# Designing a nanobody against YoeB

A phenylalanine sits among leucines and charged side chains on the helical face of the target, the putative mRNA interferase YoeB from Bacteroidota. All structures and outcomes here are computed predictions, with no experiment behind them.

Target: MGKYSVELVGTSKEDLQKIHKSGNKAIIKKIEALFLELSEHPQTGTGKPERLKNLPDMWSRRLDKKNRLLYTISEDLVVVYVVSLQGHYDDK

Starting nanobody: QVQLQESGGGLVQAGGSLRLSCAAAGRSLSNYSMGWFRQAPGKEREFVGTMWSVGDFTYYADSVKGRFIISRDNAKNTVYLQMNSLKPEDTAVYYCAAELITFDPDVDEYYWGQGTQVTVSS

Computed backbone of the complex, before any changes:
């Protein structure tokens, strides 16, 4: 529906498979809603979108206290690349 | 409101293939999480697989993984279930379902189709 296609890259596909297998419907619903939002306006919206200073061109959205979604935006290709969906930052 | 109608069921030999369709009327499926379920006689309805509207993400039950493929055609407002290498154990009524994609926890919107029978003979 939105302007941007959304593509799963890096670990994100495996991450999403694990999350769906866990059966946590609340976070699954949040992630799917966020994908729709990213396809429409990737720089604004839910989960405090912000660019990471230590990972150039990387954006972050908060899913909850422990979980973040990391992505990049290609304006040239009109694509959002979802890179990671785990709480790797909180685990370390 | 969303109205869902499954079609494409029938009788097929083991090892064969069928493609089920789920056509939607009323609203675009782009805002809905789509899933396939099935129910064999005397058993509880079981999850078959899902396809997200954005990101081409799919997830399948272990029993069908590698044999069933979900796809969608947004222009036709239709979701498909391609079933390959069918087994007698796949015999069931197949249902499609649509769940509204929303951040709002107070909104809970589900729609179910009427079902289509798939019978796999040995």
């Amino acid at each position: 529906m939105g302007k941007y296609s959304v593509e799963l890259v890096g670990t994100s596909k495996e991450d999403l498979q694990k999350i769906h297998k866990s059966g946590n419907k609340a976070i699954i619903k949040k992630i799917e809603a966020l994908f729709l939002e990213l396809s429409e306006h990737p720089q604004t919206g839910t989960g405090k979108p912000e660019r990471l200073k230590n990972l150039p061109d990387m954006w972050s959205r908060r899913l909850d206290k422990k979980n973040r979604l990391l992505y990049t935006i290609s304006e040239d290709l009109v694509v959002v690349y979802v890179v990671s969906l785990q709480g790797h930052y909180d685990d370390k | 409101q969303v109205q869902l109608q499954e079609s494409g069921g029938g009788l097929v030999q083991a090892g064969g293939s069928l493609r089920l369709s789920c056509a939607a009327a009323g609203r675009s499926l782009s805002n809905y999480s789509m899933g396939w379920f099935r129910q064999a006689p005397g058993k509880e309805r079981e999850f078959v697989g899902t396809m997200w509207s954005v990101g081409d993400f799919t997830y399948y039950a272990d029993s069908v993984k590698g044999r069933f493929i979900i796809s969608r055609d947004n222009a036709k407002n239709t979701v498909y279930l391609q079933m390959n290498s069918l087994k007698p154990e796949d015999t069931a009524v197949y249902y499609c379902a649509a769940e509204l994609i929303t951040f709002d926890p107070d909104v809970d919107e589900y729609y179910w189709g009427q079902g289509t029978q798939v019978t796999v003979s040995s």

Numbering is sequential along each chain, with no antibody scheme. Substitutions are always in the binder, and the residues it touches are the target's. Each design is built on and compared with the template, the best design so far.

1. What happens when phenylalanine 57 goes to glutamine, phenylalanine 103 to tyrosine and tyrosine 110 to aspartate? In CDR2, Phe57 lies against Leu8, Leu16, Gln17 and His20. In CDR3, Phe103 covers Ala33, Leu34, Glu37 and Thr46, while Tyr110 has no regular partner. The design ranks far lower, with no reliable placement. Losing the ring at 57 is a plausible cause, though not isolated.

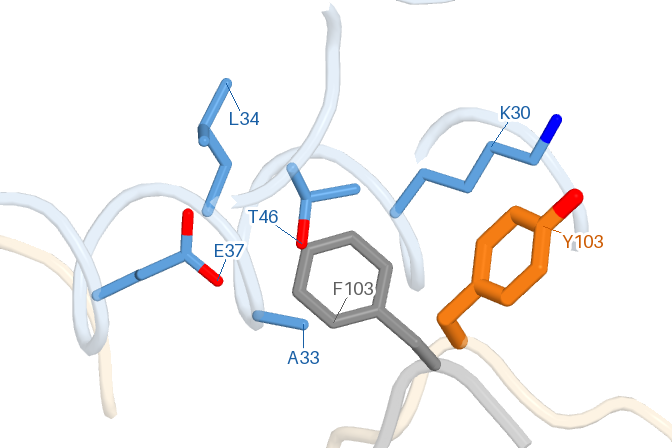
Phenylalanine 103 to tyrosine, overlaid on the earlier pose near Ala33, Leu34 and Glu37, with the old side chain gray, the new orange and target residues blue. Only one of the repeated predictions is pictured each time, with dashes for its possible hydrogen bonds; a bond that most other predictions lack is treated as absent in the text.

2. How does tyrosine 59 to glycine fare? This CDR2 ring rests on His20 and Lys21. The result ranks lower. Glycine only grazes His20, and the binder's Trp52 loses its hydrogen bond to Glu32. New packing by the binder's Phe47 and Glu99 apparently cannot replace the ring.

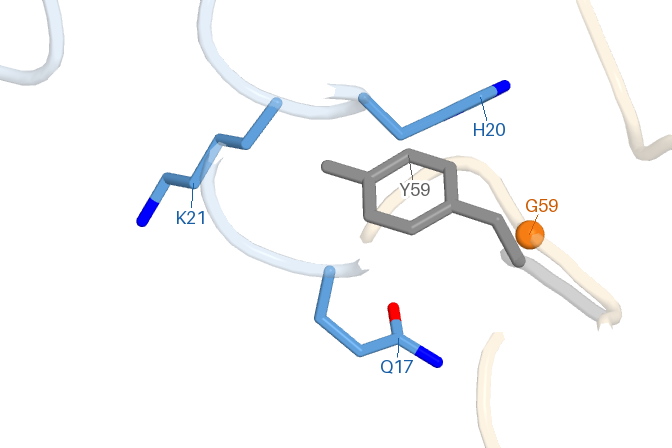
Tyrosine 59 to glycine, beside His20 and Lys21.

3. What comes of asparagine 31 to arginine with phenylalanine 103 to alanine? Asn31, in CDR1, brushes Leu36, and Phe103 covers the patch around Ala33. The pair ranks higher and becomes the template. Arg31 lies along Leu36 and forms a salt bridge with Glu40, while Ala103 skims Lys30 and Ala33. The charge pair may outweigh the lost packing, but neither substitution is tried alone.

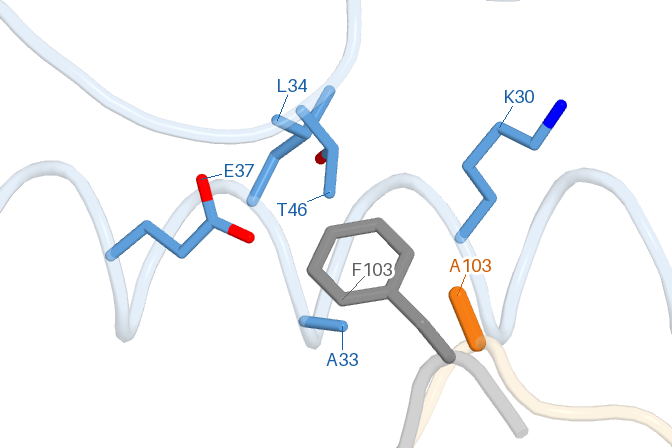
Phenylalanine 103 to alanine, near Lys30, Ala33 and Leu34.

4. Does aspartate 108 to asparagine matter? This CDR3 residue has no lasting contact. The rank stays about level, and the template is kept. Asn108 just reaches Lys29, while the binder's Ser30 loses a hydrogen bond to the Met1 backbone and its Arg31 leaves Leu36.

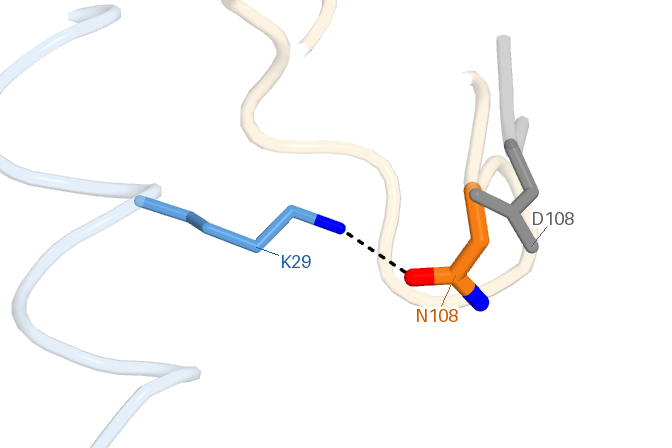
Aspartate 108 to asparagine, near Lys29.

5. What if aspartate 108 to asparagine comes with tryptophan 52 to methionine and glycine 55 to threonine? In CDR2, Trp52 presses on Leu16, Ile31, Glu32 and Phe35, and Gly55 grazes Val6, Leu8 and Phe35. Ranking higher, this design is the new template. Met52 keeps those partners except Ile31, Thr55 fits against the residues glycine only grazed, and Asn108 hydrogen-bonds to Lys29. The same Ser30 and Arg31 contacts go, as does the salt bridge from the binder's Glu99 to Lys29. Since Asn108 alone is neutral, a better CDR2 fit is the likelier explanation.

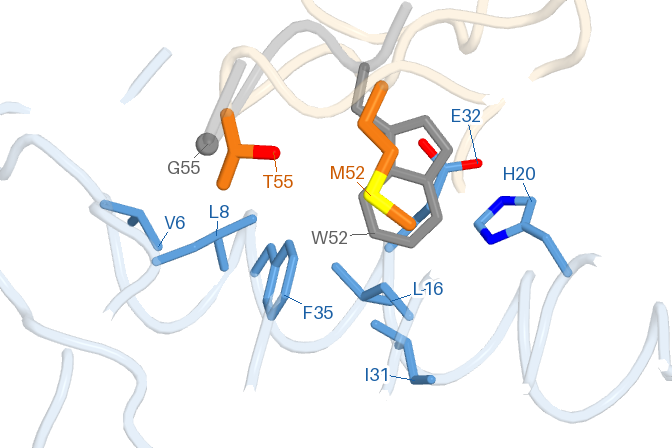
Tryptophan 52 to methionine and glycine 55 to threonine, among Val6, Leu8, Leu16 and Phe35.

6. What does phenylalanine 57 to serine do? The ring spans Leu8, Leu16, Gln17 and His20. This design ranks far lower and finds no dependable pose. Serine is probably too small and polar to cover the two leucines.

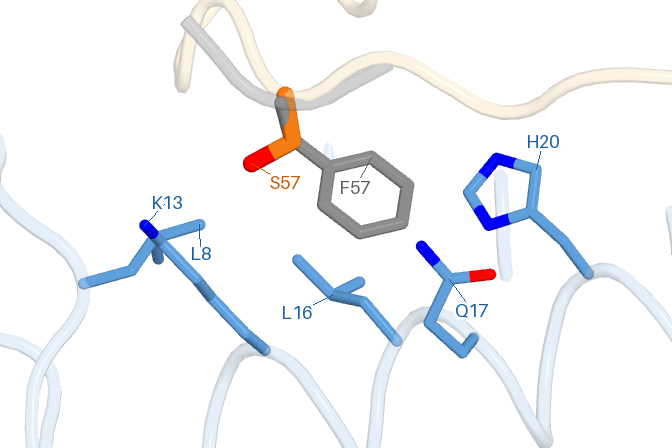
Phenylalanine 57 to serine, overlaid on the earlier pose by Leu8, Leu16 and His20.

7. And phenylalanine 57 to tryptophan, at the same patch? It ranks lower. Tryptophan keeps the old partners, adds packing and a backbone hydrogen bond at Lys13, and brings new contacts elsewhere. These gains do not explain the drop; the larger ring may fit less comfortably.

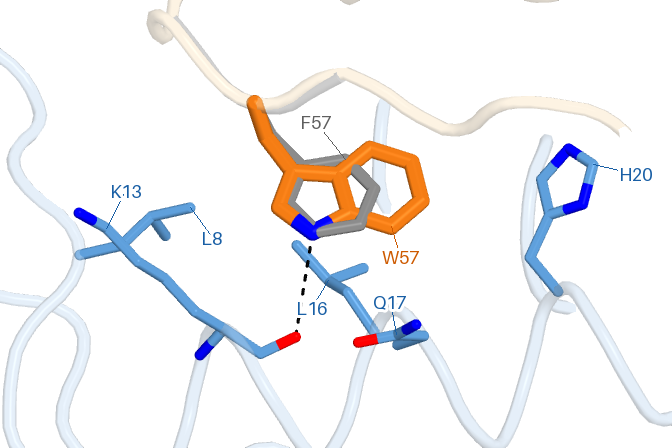
Phenylalanine 57 to tryptophan, with Leu8, Lys13, Leu16 and His20.

8. How do valine 54 to tryptophan, phenylalanine 57 to leucine and threonine 102 to glutamate combine? Val54, in CDR2, nestles against Met1, Val6, Phe35 and Leu36; Phe57 covers the Leu16 patch; Thr102, in CDR3, skims Lys29 and Ala33. Together they rank far lower, without a credible pose. Crowding at 54 or the missing ring at 57 could be responsible.

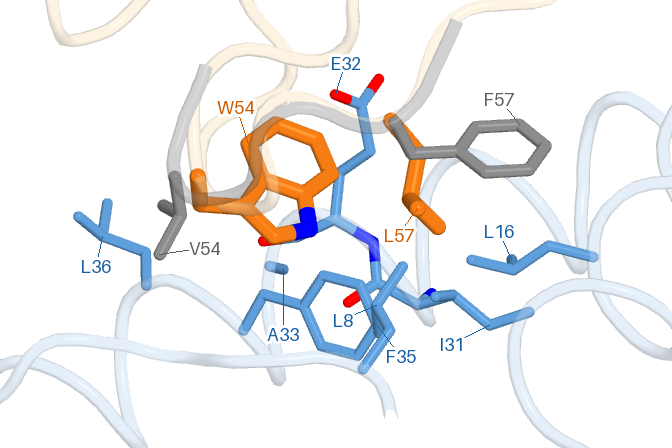
Valine 54 to tryptophan and phenylalanine 57 to leucine, overlaid on the earlier pose near Leu16, Phe35 and Leu36.

9. What about serine 33 to arginine, threonine 55 to aspartate and alanine 103 to leucine? Ser33, in CDR1, hydrogen-bonds to Glu32, Thr55 sits on Val6, Leu8 and Phe35, and Ala103 brushes Ala33. The design ranks far lower, and its placement is uncertain. Arginine may be too long despite its complementary charge, or aspartate too costly to bury against nonpolar residues.

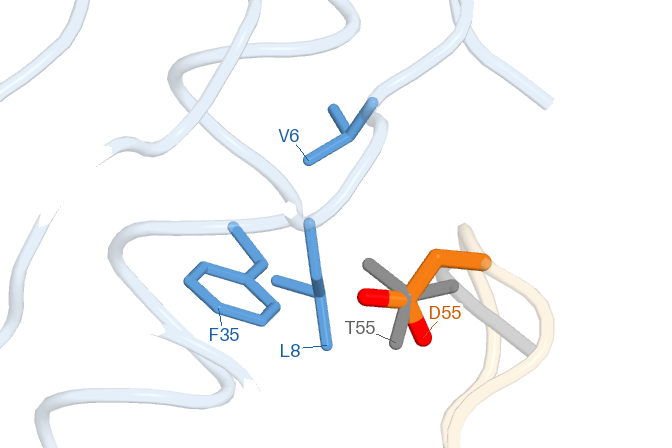
Threonine 55 to aspartate, by Val6, Leu8 and Phe35.

10. Where do threonine 55 to phenylalanine and tyrosine 59 to tryptophan lead? Thr55 meets Val6, Leu8 and Phe35, and Tyr59 meets His20 and Lys21. They lead to a far lower rank and no settled pose. Both side chains grow, so either may exceed the available room.

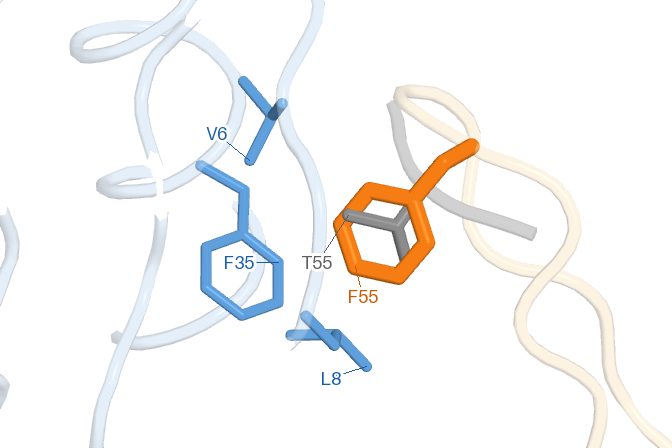
Threonine 55 to phenylalanine, by Val6, Leu8 and Phe35.

11. What follows from phenylalanine 57 to tyrosine, tyrosine 59 to histidine and aspartate 104 to tryptophan? The two rings flank His20, and Asp104, in CDR3, lightly touches Lys29. The design ranks far lower, and the binder shifts. Tyr57 retains its packing and hydrogen-bonds to the Gln17 backbone, but His59 loses Lys21 and Trp104 finds no steady partner. Reduced coverage at 59 may contribute, though the causes cannot be separated.

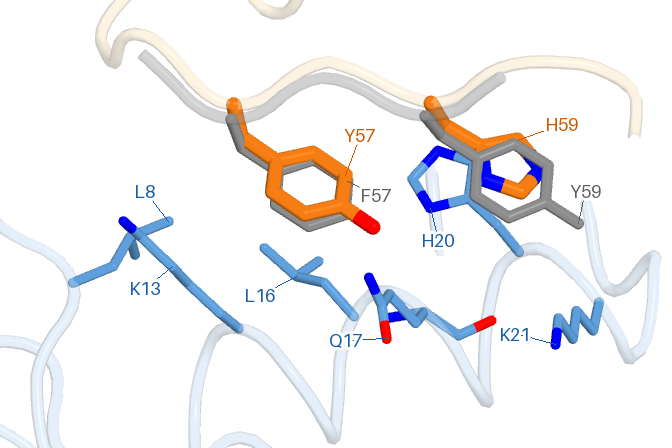
Phenylalanine 57 to tyrosine and tyrosine 59 to histidine, near Gln17, His20 and Lys21.

12. What is the effect of methionine 52 to arginine with threonine 102 to aspartate? Met52 lies on Leu16, Glu32 and Phe35, and Thr102 skims Lys29 and Ala33. The pair ranks far lower, in an altered pose. Arg52 hydrogen-bonds to His20 and stays against Glu32 but gives up Leu16 and Phe35, while Asp102 only grazes Ala33. A charge probably suits this largely nonpolar spot poorly.

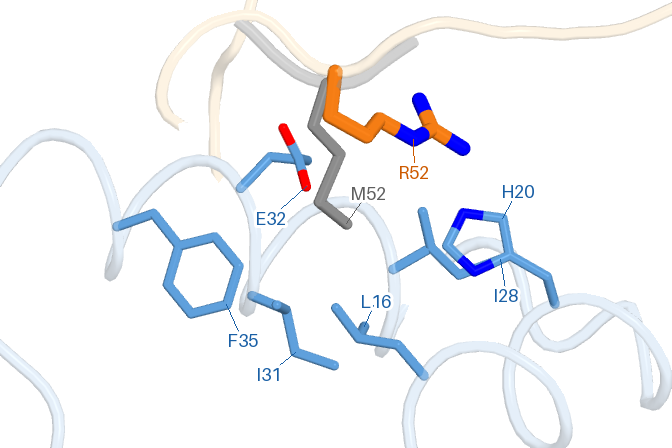
Methionine 52 to arginine, among Leu16, His20, Glu32 and Phe35.

13. How does the binder respond to serine 53 to arginine and glutamate 99 to leucine? Ser53, in CDR2, brushes Met1 and Glu32, and Glu99, in CDR3, brushes Lys29. It ranks far lower, with no trustworthy pose. Such light contacts explain little, though arginine may crowd the loop.

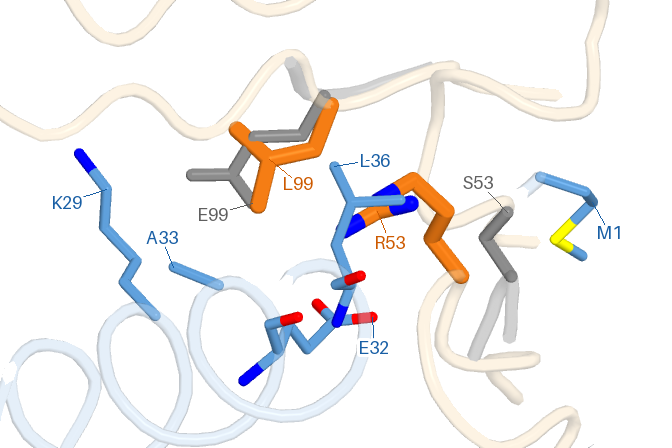
Serine 53 to arginine and glutamate 99 to leucine, overlaid on the earlier pose near Met1, Lys29 and Glu32.

14. What do isoleucine 101 to glutamine and asparagine 108 to serine bring? In CDR3, Ile101 rests on Glu32 and Ala33, and Asn108 bonds to Lys29. This design ranks lower. Gln101 keeps only Glu32, and both Ser108 and the binder's Val107 backbone lose hold of Lys29. The binder's Ser53 takes over from its Ser33 in bonding to Glu32. A looser CDR3 is the likely cost.

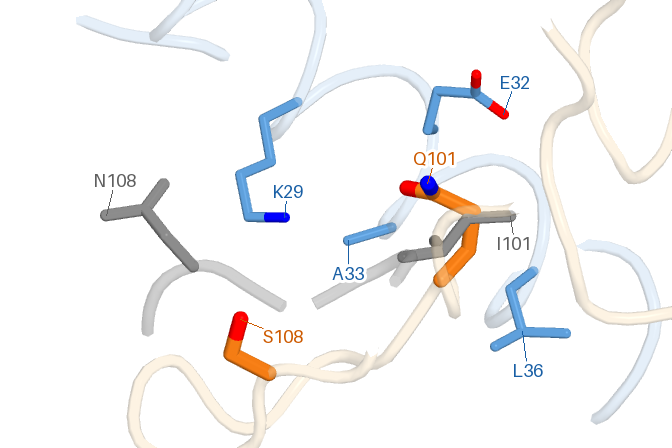
Isoleucine 101 to glutamine and asparagine 108 to serine, near Lys29, Glu32 and Ala33.

15. Does threonine 50 to valine make a difference? This CDR2 residue only grazes His20. The design ranks lower. Valine touches His20 just as lightly, so the contacts offer no explanation; the hydroxyl may help within the binder.

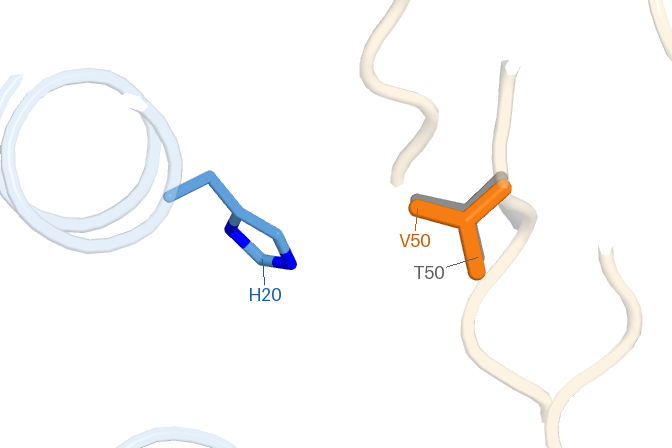
Threonine 50 to valine, beside His20.

16. What of serine 53 to alanine? The serine skims Met1 and Glu32. The rank is essentially unchanged, and the template stays. Alanine still brushes Glu32, suggesting that the hydroxyl adds little.

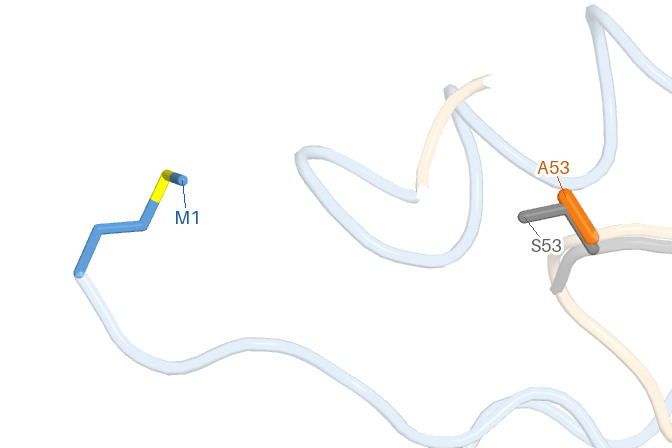
Serine 53 to alanine, near Met1.

17. How does aspartate 56 to glycine turn out? This CDR2 residue has no regular target contact. The design ranks higher and becomes the template. Glycine makes no steady contact either, but the binder's Arg31 regains Leu36, its Ser53 forms a backbone hydrogen bond with Glu32, and its Phe57 reaches Lys13. Glycine's flexibility may let the loop settle, or removing a negative charge may help.

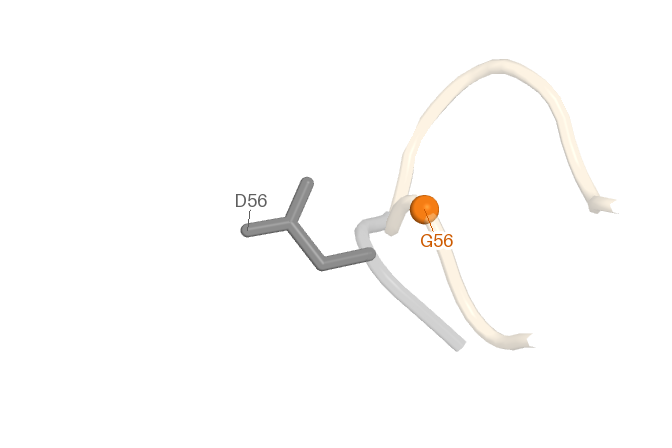
Aspartate 56 to glycine, with no target residue near enough to draw.

Design 17 is the best overall, ranking far higher than the start with a confidently predicted interface. It carries Arg31, Met52, Thr55, Gly56, Ala103 and Asn108.

Final nanobody: QVQLQESGGGLVQAGGSLRLSCAAAGRSLSRYSMGWFRQAPGKEREFVGTMMSVTGFTYYADSVKGRFIISRDNAKNTVYLQMNSLKPEDTAVYYCAAELITADPDVNEYYWGQGTQVTVSS

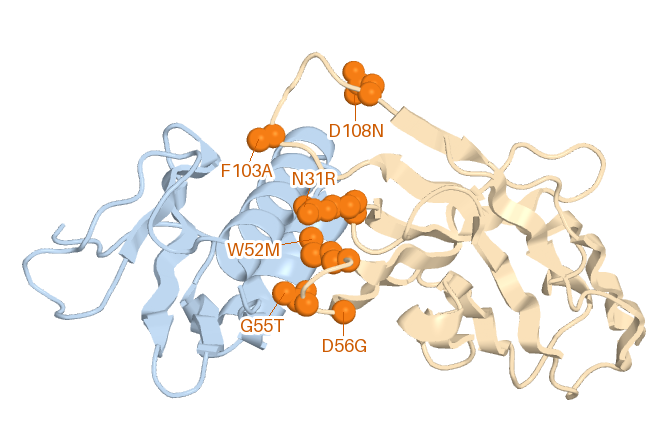
The final complex, with the target pale blue, the binder pale orange and the side chains changed from the start as orange spheres.

The predictions favor a binder whose CDR2 covers the target's nonpolar patch of Val6, Leu8, Leu16, Phe35 and Leu36 with closely sized side chains: methionine at 52, valine at 54, threonine at 55 and, most clearly, phenylalanine at 57. They also favor tyrosine at 59 over His20 and Lys21, threonine at 50, glycine at 56 and a small residue at 53. Around this core, the binder's Ser33 bonds to Glu32, its Arg31 pairs with Glu40, its Ile101 covers Ala33, and its Val107 backbone and Asn108 hold Lys29.

The models argue against stripping away the ring at 57 or 59, or enlarging the one at 57. Charges at 52, 53 or 55 and large rings at 54 or 55 also look unfavorable, although that evidence comes only from combined substitutions.